# Reviewing a minibinder for a DUF6508 protein

A loop phenylalanine, flanked by a second phenylalanine and a glutamate, marks the binding site on the DUF6508 domain-containing protein from Peribacillus tepidiphilus. The binder is a helical miniprotein of 63 residues.

Target sequence: MIYVDFDQQVNIEALKEVLKYKPFLLDLQTKLQTEWELSIIEQEKLSQLIELMYEAELVYSFDYTEWVKEGGYIYFDDPTKVHDIDFETVRKLITSIILRNHFFEGFILSNIANGMMVRLFERLNDFIKEEEVEREK

Starting binder sequence: MIGLIKFLLRNPKFRKLFVRSLVKNPDSPEYEEYMSDIEKLDEELQEIFKKMLKEVKEEMKKQ

Computed backbone of the complex, before any changes:
Amino acid sequence: MIYVDFDQQVNIEALKEVLKYKPFLLDLQTKLQTEWELSIIEQEKLSQLIELMYEAELVYSFDYTEWVKEGGYIYFDDPTKVHDIDFETVRKLITSIILRNHFFEGFILSNIANGMMVRLFERLNDFIKEEEVEREK
Amino acid sequence: MIGLIKFLLRNPKFRKLFVRSLVKNPDSPEYEEYMSDIEKLDEELQEIFKKMLKEVKEEMKKQ
């Protein structure tokens, strides 16, 4: 192993850019209870958010299908279970949502509508707070 | 995935998208997972799925 640093280290600045979209996700969650078509502006903003998720390494290449089959499905069964998961599990769930959408039209919107995406963003905010505290020590 | 599938099938706007994705991607890695979970649903939800499946297949034949 050539380097031994920081594979648990959180890129706070990139995550903060992603989290700026939490109000947008809340608006979509509300809208999707009664209306499922996104405007062109909303589609573009969602695309911008996804790009930021890639830049923050919240979306990455791994065998998400196998991970979901082995146990990740419990969070899709009950999104409330994400309130205390670790950072790697947040990344795996976000990756699973974004990448599975290539084969399942509306998978991202479904996970916005049922509150999963907002809950994951709330959990991400916990890690930002924890990292800021750690850096002040 | 049973909880998410229940959400999708009980919601008319997501039900159609879900069933269309299954019909369009029978070779996807997720297909068997979803079909297995659908068999575990109560009879009401299984009938909702079967009705939507028939409708989606008919619509796709017209294209």

All structures and effects on binding here are computed predictions, not measurements.

That phenylalanine is the target's Phe104, which meets the binder's second and third helices, while the binder's N-terminus lies against target Phe76 and Asp77. Each trial mutates the working design, meaning the best binder so far.

## Trial 1: F18L+Y34A

Binder Phe18 in helix 2 and Tyr34 in helix 3 both rest on target Phe104, and Tyr34 also packs against and hydrogen-bonds to target Arg100. Predicted affinity decreases sharply. No reliable binding mode emerges, perhaps because the smaller side chains leave Phe104 poorly covered.

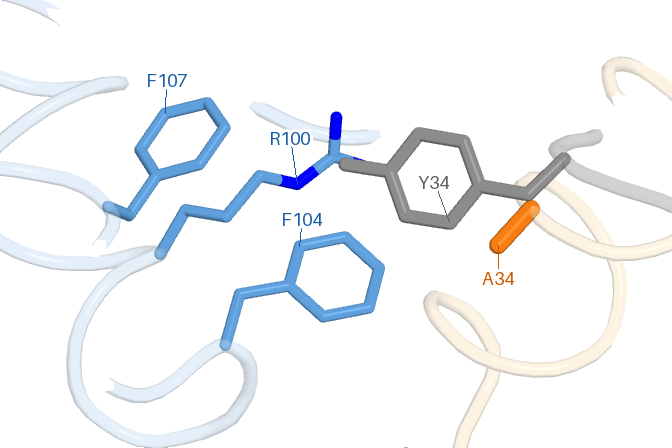
Y34A, with the old side chain in gray, the new one in orange, and target Arg100, Phe104 and Phe107 in blue. Throughout, dashed lines are the polar contacts of just the one model drawn; the description keeps to bonds found in a majority of the models.

## Trial 2: G3Y+K13L

Binder Gly3, in helix 1, makes a backbone hydrogen bond to target Asp77, and Lys13, in helix 2, lies against target Trp36. The pair ranks far worse, and the binder's placement becomes uncertain. Tyrosine may crowd Asp77, or leucine may fit the tryptophan less well than a long, flexible lysine.

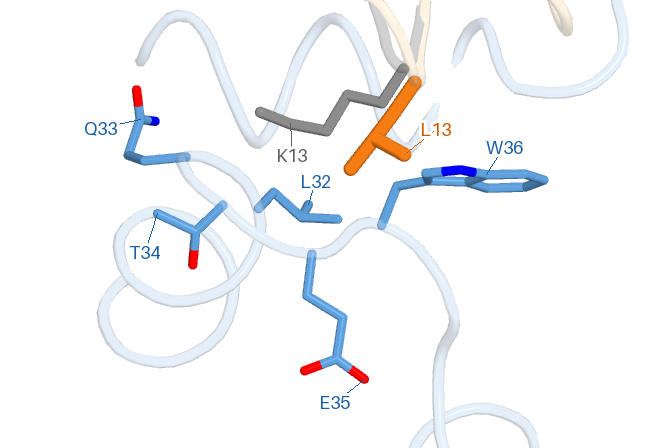
K13L beside the target stretch from Leu32 to Trp36.

## Trial 3: L17R+E30D

Binder Leu17 contacts target Glu105, while Glu30 hydrogen-bonds to target Thr65 and forms a salt bridge with Arg100. This variant comes out far behind in the prediction, with no dependable complex. Aspartate keeps the charge but may be too short to reach both partners; the arginine could also be responsible.

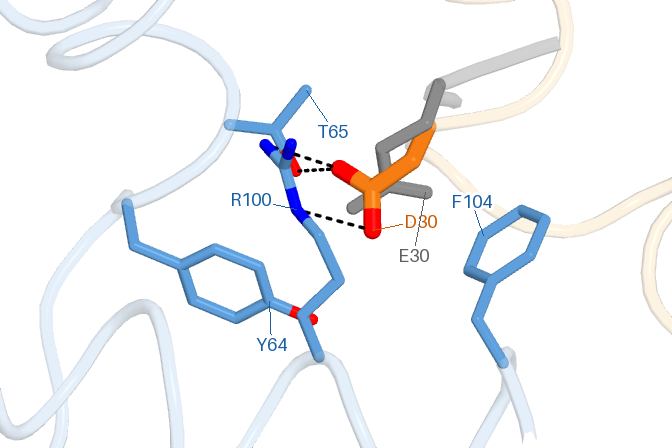
E30D with target Tyr64, Thr65, Arg100 and Phe104.

## Trial 4: M1I+Y34V

Binder Met1 nestles among target Val68, Tyr73 and Phe76, its backbone bonded to Asp77, while Tyr34 spans target Arg100 and Phe104. These mutations are expected to hurt badly, and the new contacts cannot be trusted. Both replacements branch near the backbone and probably lack the reach of the originals.

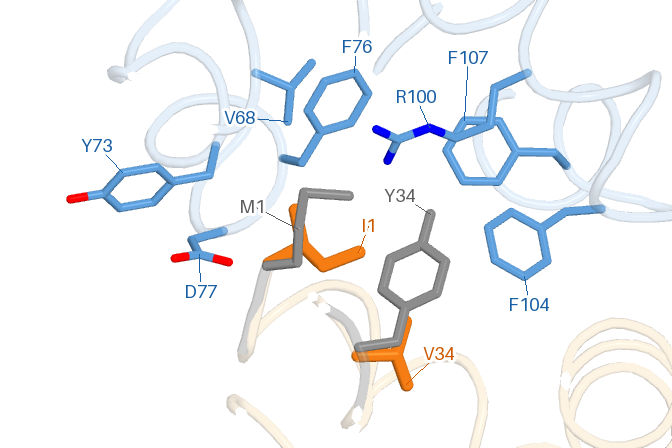
M1I+Y34V with target residues including Tyr73, Phe76, Arg100 and Phe104.

## Trial 5: G3R+L8H

In binder helix 1, Gly3 bonds to target Asp77 through its backbone, and Leu8 only grazes target Ser110. The variant ranks far worse and finds no convincing position. Although arginine complements aspartate in charge, a large side chain here might obstruct the backbone's approach, and histidine might disturb the binder's own packing.

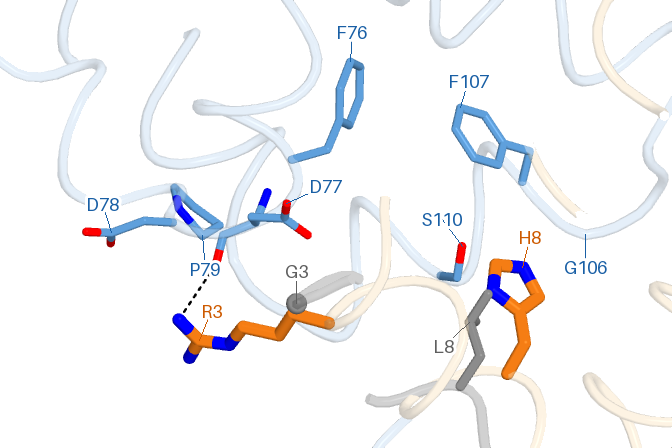
G3R+L8H near target Phe76, Asp77, Phe107 and Ser110.

## Trial 6: L8A+F14M

Binder Leu8 sits at the edge of target Ser110, whereas Phe14, in helix 2, covers target Leu109, Ser110 and Ala113. A large decrease in predicted affinity follows, leaving the interface unresolved. Flexible methionine may replace a flat ring poorly, and alanine may leave a cavity within the binder.

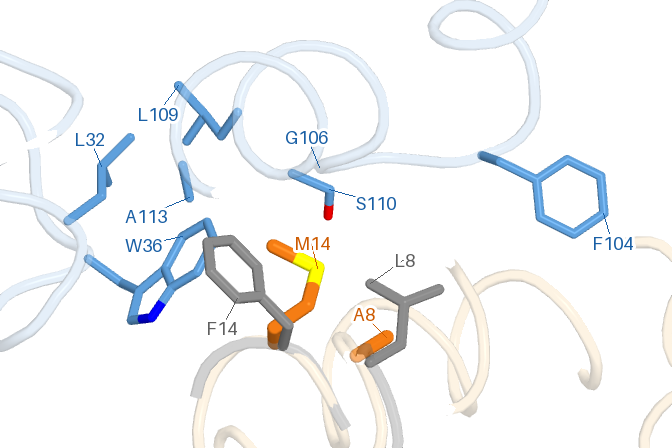
L8A+F14M with target residues including Trp36, Leu109, Ser110 and Ala113.

## Trial 7: F14L+E30K

Binder Phe14 lies on the target helix around Leu109, and Glu30 engages target Thr65 and Arg100. The prediction puts this pair far behind, without a credible bound arrangement. Lysine facing Arg100 would plausibly turn attraction into repulsion, though losing the Phe14 ring may matter as well.

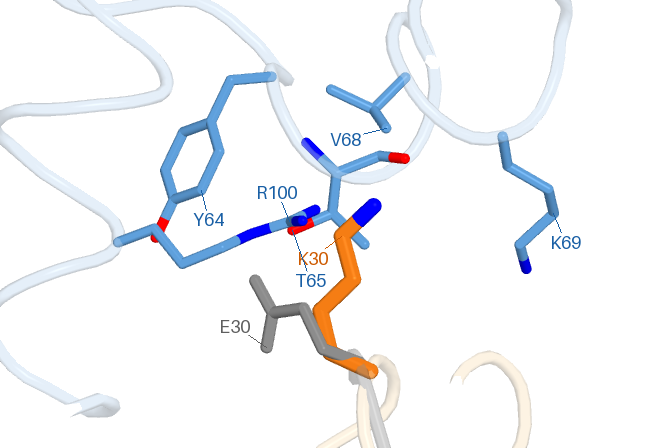
E30K laid onto the earlier design's pose, near target Tyr64, Thr65 and Arg100.

## Trial 8: G3R+S21N

Binder Gly3 offers its backbone to target Asp77, and Ser21, in helix 2, sits against target Phe104. Together the mutations are expected to hurt greatly. Where the binder would sit is unclear, but both enlarge small residues at points of close approach, so crowding is a reasonable guess.

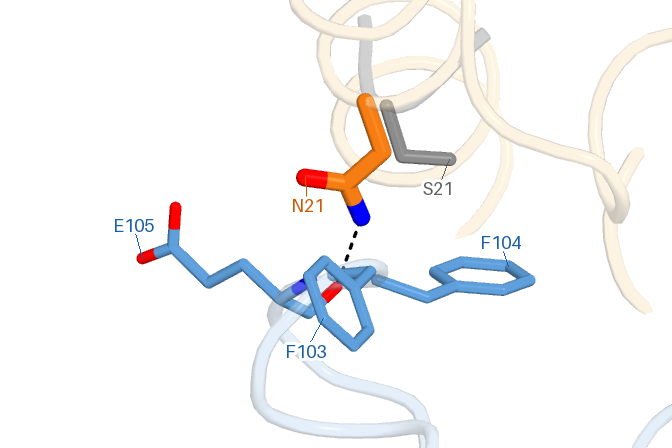
S21N beside target Phe103, Phe104 and Glu105.

## Trial 9: L8V+L45H

Binder Leu8 brushes target Ser110, while Leu45, in helix 4, has no consistent contact with the target. Predicted affinity increases, and both mutations enter the working design.

Val8 still only brushes Ser110, and His45 gains no steady partner, so these contacts do not explain the improvement. A shift in how the binder's helices pack is possible, but neither mutation can be credited alone.

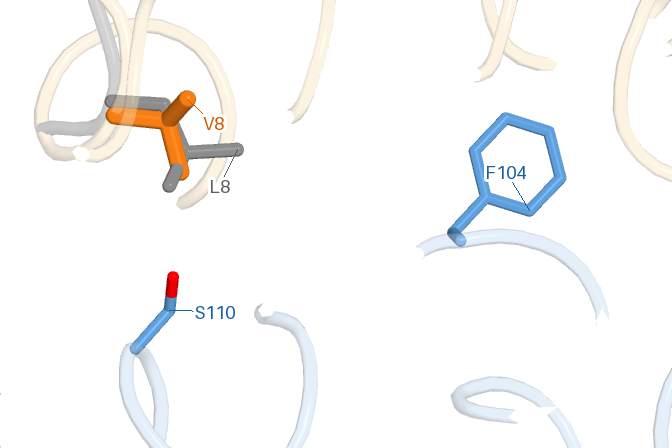
L8V with target Phe104 and Ser110.

## Trial 10: V8T+F18I

In the new working design, binder Val8 and Phe18 make only glancing contact with target Ser110 and Phe104, respectively. The variant ranks far worse and cannot be placed reliably. So large an effect from such marginal contacts suggests that one or both residues support the binder's fold.

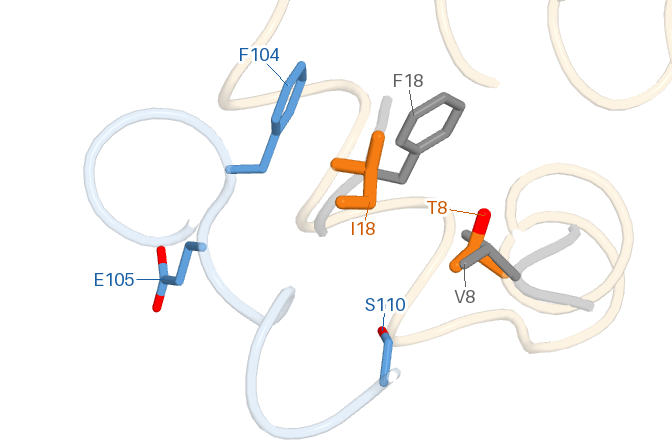
V8T+F18I with target Phe104, Glu105 and Ser110.

## Trial 11: I2F+L17V

The backbone of binder Ile2 hydrogen-bonds to target Asp77, and Leu17 leans on target Glu105. Predicted affinity decreases steeply, and no well-defined complex remains. Valine is shorter than leucine and less favorable in a helix, which may weaken helix 2; phenylalanine might also unsettle the start of helix 1.

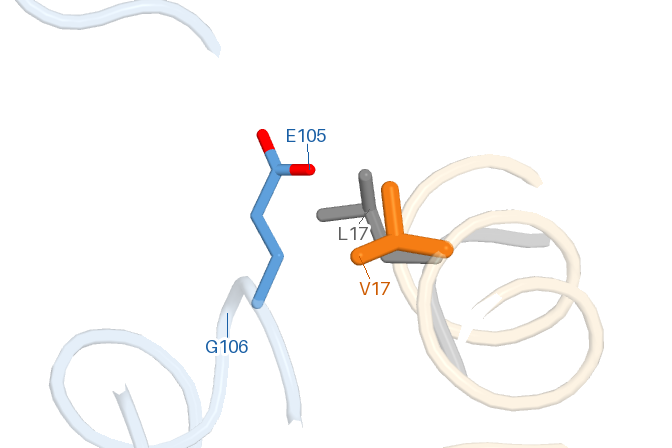
L17V next to target Glu105 and Gly106.

## Trial 12: I2R+F14D

Binder Ile2 meets target Asp77 through its backbone, while Phe14 covers target Leu109, Ser110 and Ala113. This combination comes out far behind in the prediction, its binding geometry in doubt. Burying a carboxylate against a largely nonpolar patch is a likely cost, though the arginine's share is unknown.

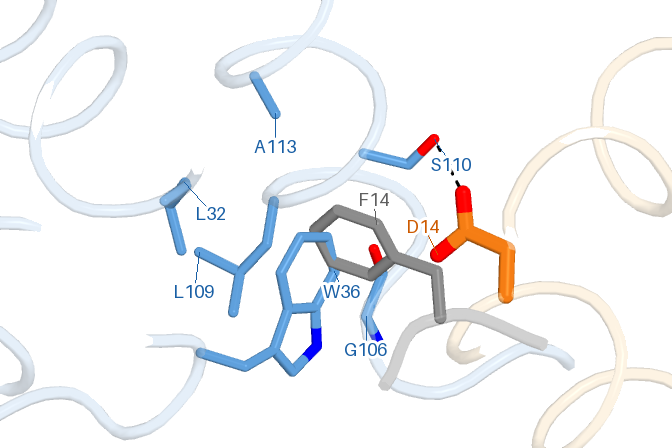
F14D among target Trp36, Leu109, Ser110 and Ala113.

## Trial 13: K13R+L17F

Along binder helix 2, Lys13 touches target Trp36 and Leu17 touches target Glu105. The pair is expected to hurt substantially. Arg13 and Phe17 keep the same partners, but binder Asn25 stops packing against target Phe103. The bulkier residues may shift the helix, although this modest contact change hardly explains so large a drop.

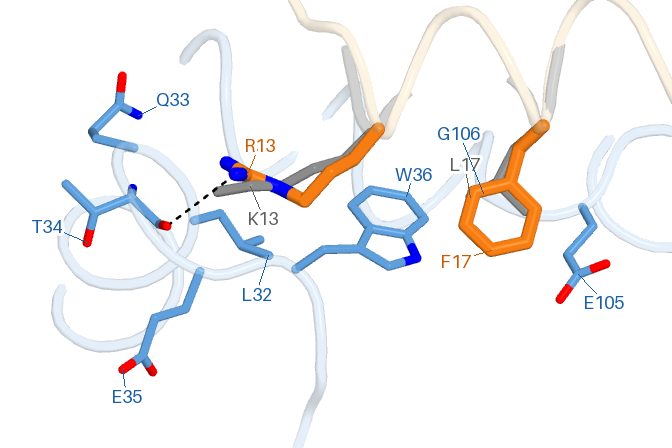
K13R+L17F with target residues including Trp36, Glu105 and Gly106.

## Trial 14: L17R+Y34W

Binder Leu17 rests on target Glu105, while Tyr34 hydrogen-bonds to target Arg100 and packs against both it and Phe104. The result ranks worse. Arg17 forms a salt bridge with target Glu37, and Trp34 moves to target Phe107. These contacts apparently fail to repay those surrendered, perhaps because tryptophan lacks the hydroxyl that tyrosine can offer Arg100.

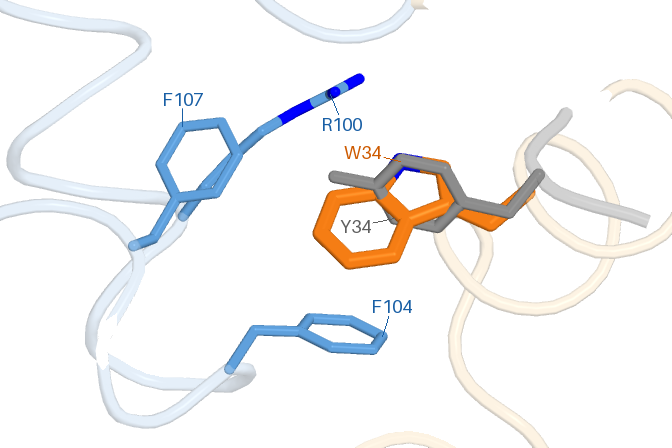
Y34W with target Arg100, Phe104 and Phe107.

## Trial 15: L22Q+E33Y

Binder Leu22 packs against target Phe104, and Glu33 forms a salt bridge with target Arg100. Predicted affinity decreases. Gln22 only skims target Phe103 and Phe104, and Tyr33 lies on target Lys69.

Elsewhere, binder Val8 and Phe18 gain packing on Phe104, as does Ser28 on Phe103. Binder Asn25 loses its hydrogen bond to the Phe103 backbone, while Pro29 and Glu30 stop packing on target Thr65 and Phe104, respectively. The rearranged contacts seem a poor exchange for the salt bridge and leucine's nonpolar cover.

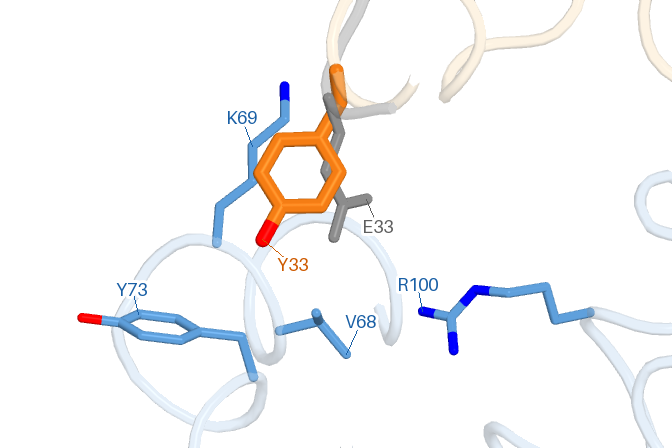
E33Y with target Val68, Lys69, Tyr73 and Arg100.

## Trial 16: I2N+S21Y

Binder Ile2 makes its backbone bond to target Asp77, while Ser21 touches target Phe104 and, in this working design, hydrogen-bonds to the Glu105 backbone. The variant ranks far worse, with no trustworthy placement. Tyrosine probably cannot reproduce serine's short bond to the loop, and asparagine may alter the binder's first helical turn.

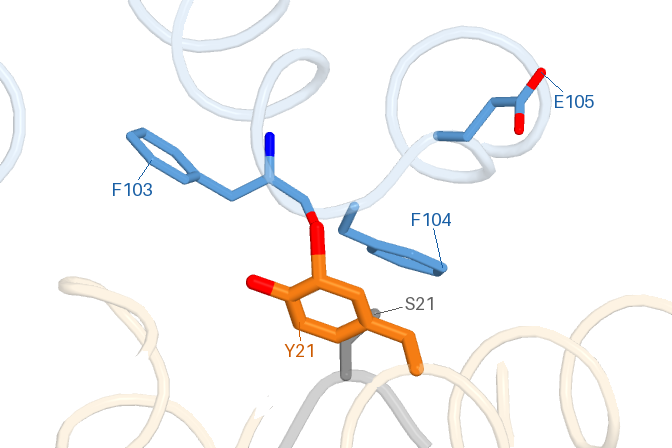
S21Y beside target Phe103, Phe104 and Glu105.

## Trial 17: S21Y+P29L

Binder Ser21 meets target Phe104 and Glu105, and Pro29, in helix 3, rests on target Thr65. This pair comes out far behind in the prediction. Tyr21 packs against target Phe103 and Phe104 but loses the Glu105 hydrogen bond, and Leu29 scarcely reaches Thr65.

Binder Val8, Leu17 and Phe18 settle onto Phe104 as Leu22 leaves it. Leu17 also loses target Glu105, and binder Phe14 loses target Ala113. The large ring may displace helix 2, which would fit both S21Y trials, though neither isolates it.

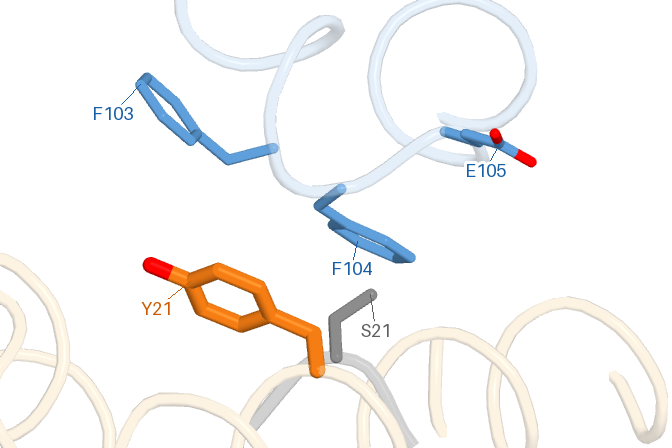
S21Y with target Phe103, Phe104 and Glu105.

## Trial 18: L4H+N25H

Binder Leu4, in helix 1, lies against target Phe76 and Phe107. Binder Asn25, in the loop after helix 2, packs on target Phe103 and hydrogen-bonds to its backbone. Predicted affinity increases greatly, and both mutations join the working design.

His4 keeps the aromatic contacts while adding a hydrogen bond to target Ser110 and a backbone bond to target Asp77. His25 retains the packing on Phe103 without the hydrogen bond, and binder Lys13 gains a bond to the backbone of target Trp36. Histidine plausibly suits position 4 because its ring can both pack and hydrogen-bond, but the gain belongs to the pair.

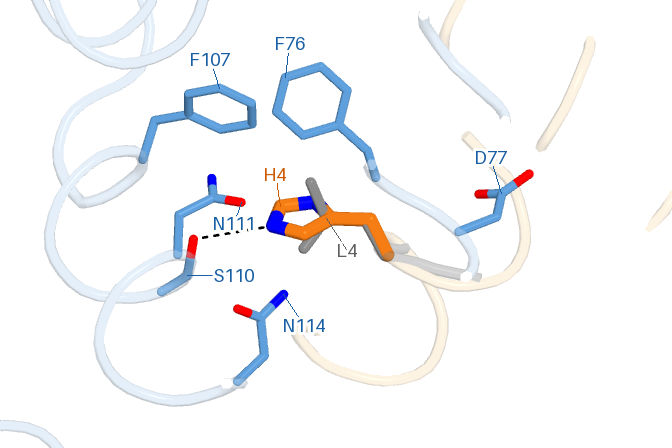
L4H among target Phe76, Asp77, Phe107 and Ser110.

## The best design

The best design overall comes from trial 18 and carries L4H+L8V+N25H+L45H. It ranks far better than the start, and its interface is predicted with confidence.

Final binder sequence: MIGHIKFVLRNPKFRKLFVRSLVKHPDSPEYEEYMSDIEKLDEEHQEIFKKMLKEVKEEMKKQ

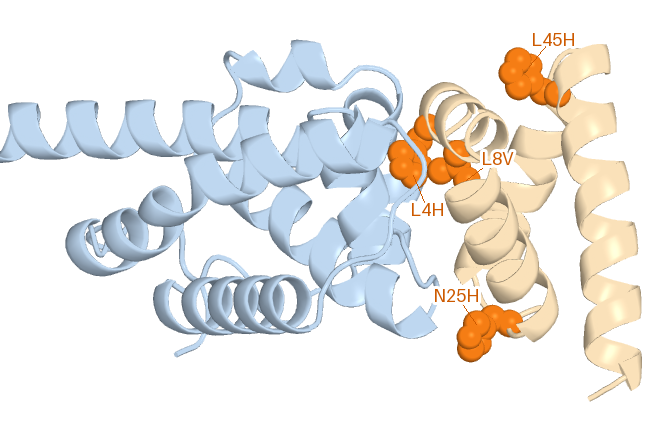
The whole final complex, with the target in pale blue, the binder in pale orange and side chains that differ from the start as orange spheres.

## What this target wants from a binder

Because the mutations come in pairs, preferences at single positions are inferences. At the binder's N-terminus, the predictions favor backbone hydrogen bonds from positions 2 to 4 to target Asp77, with glycine at 3. Met1 and His4 cover the nearby target aromatics, His4 also reaches target Ser110, and binder Phe7 lies on target Ala113 and Asn114.

Along helix 2, they favor lysine at 13 for target Trp36 and Glu37, phenylalanine at 14 for the patch around target Leu109, and leucine at 17 against target Glu105. Target Phe104 is best met by a small hydrogen-bonding serine at 21 and a nonpolar leucine at 22, with binder His25 on neighboring Phe103. Binder Val8 and Phe18 appear worth keeping despite their slight contact.

On helix 3, the favored arrangement places glutamates at 30 and 33 beside target Arg100, proline at 29 on target Thr65, and tyrosine at 34 across Arg100 and Phe104.

The predictions disfavor variants that add bulk at binder positions 3 or 21, remove the rings at 14, 18 or 34, or shorten, neutralize or reverse the acids facing Arg100. A new salt bridge or extra aromatic packing is not expected to help when it displaces these contacts.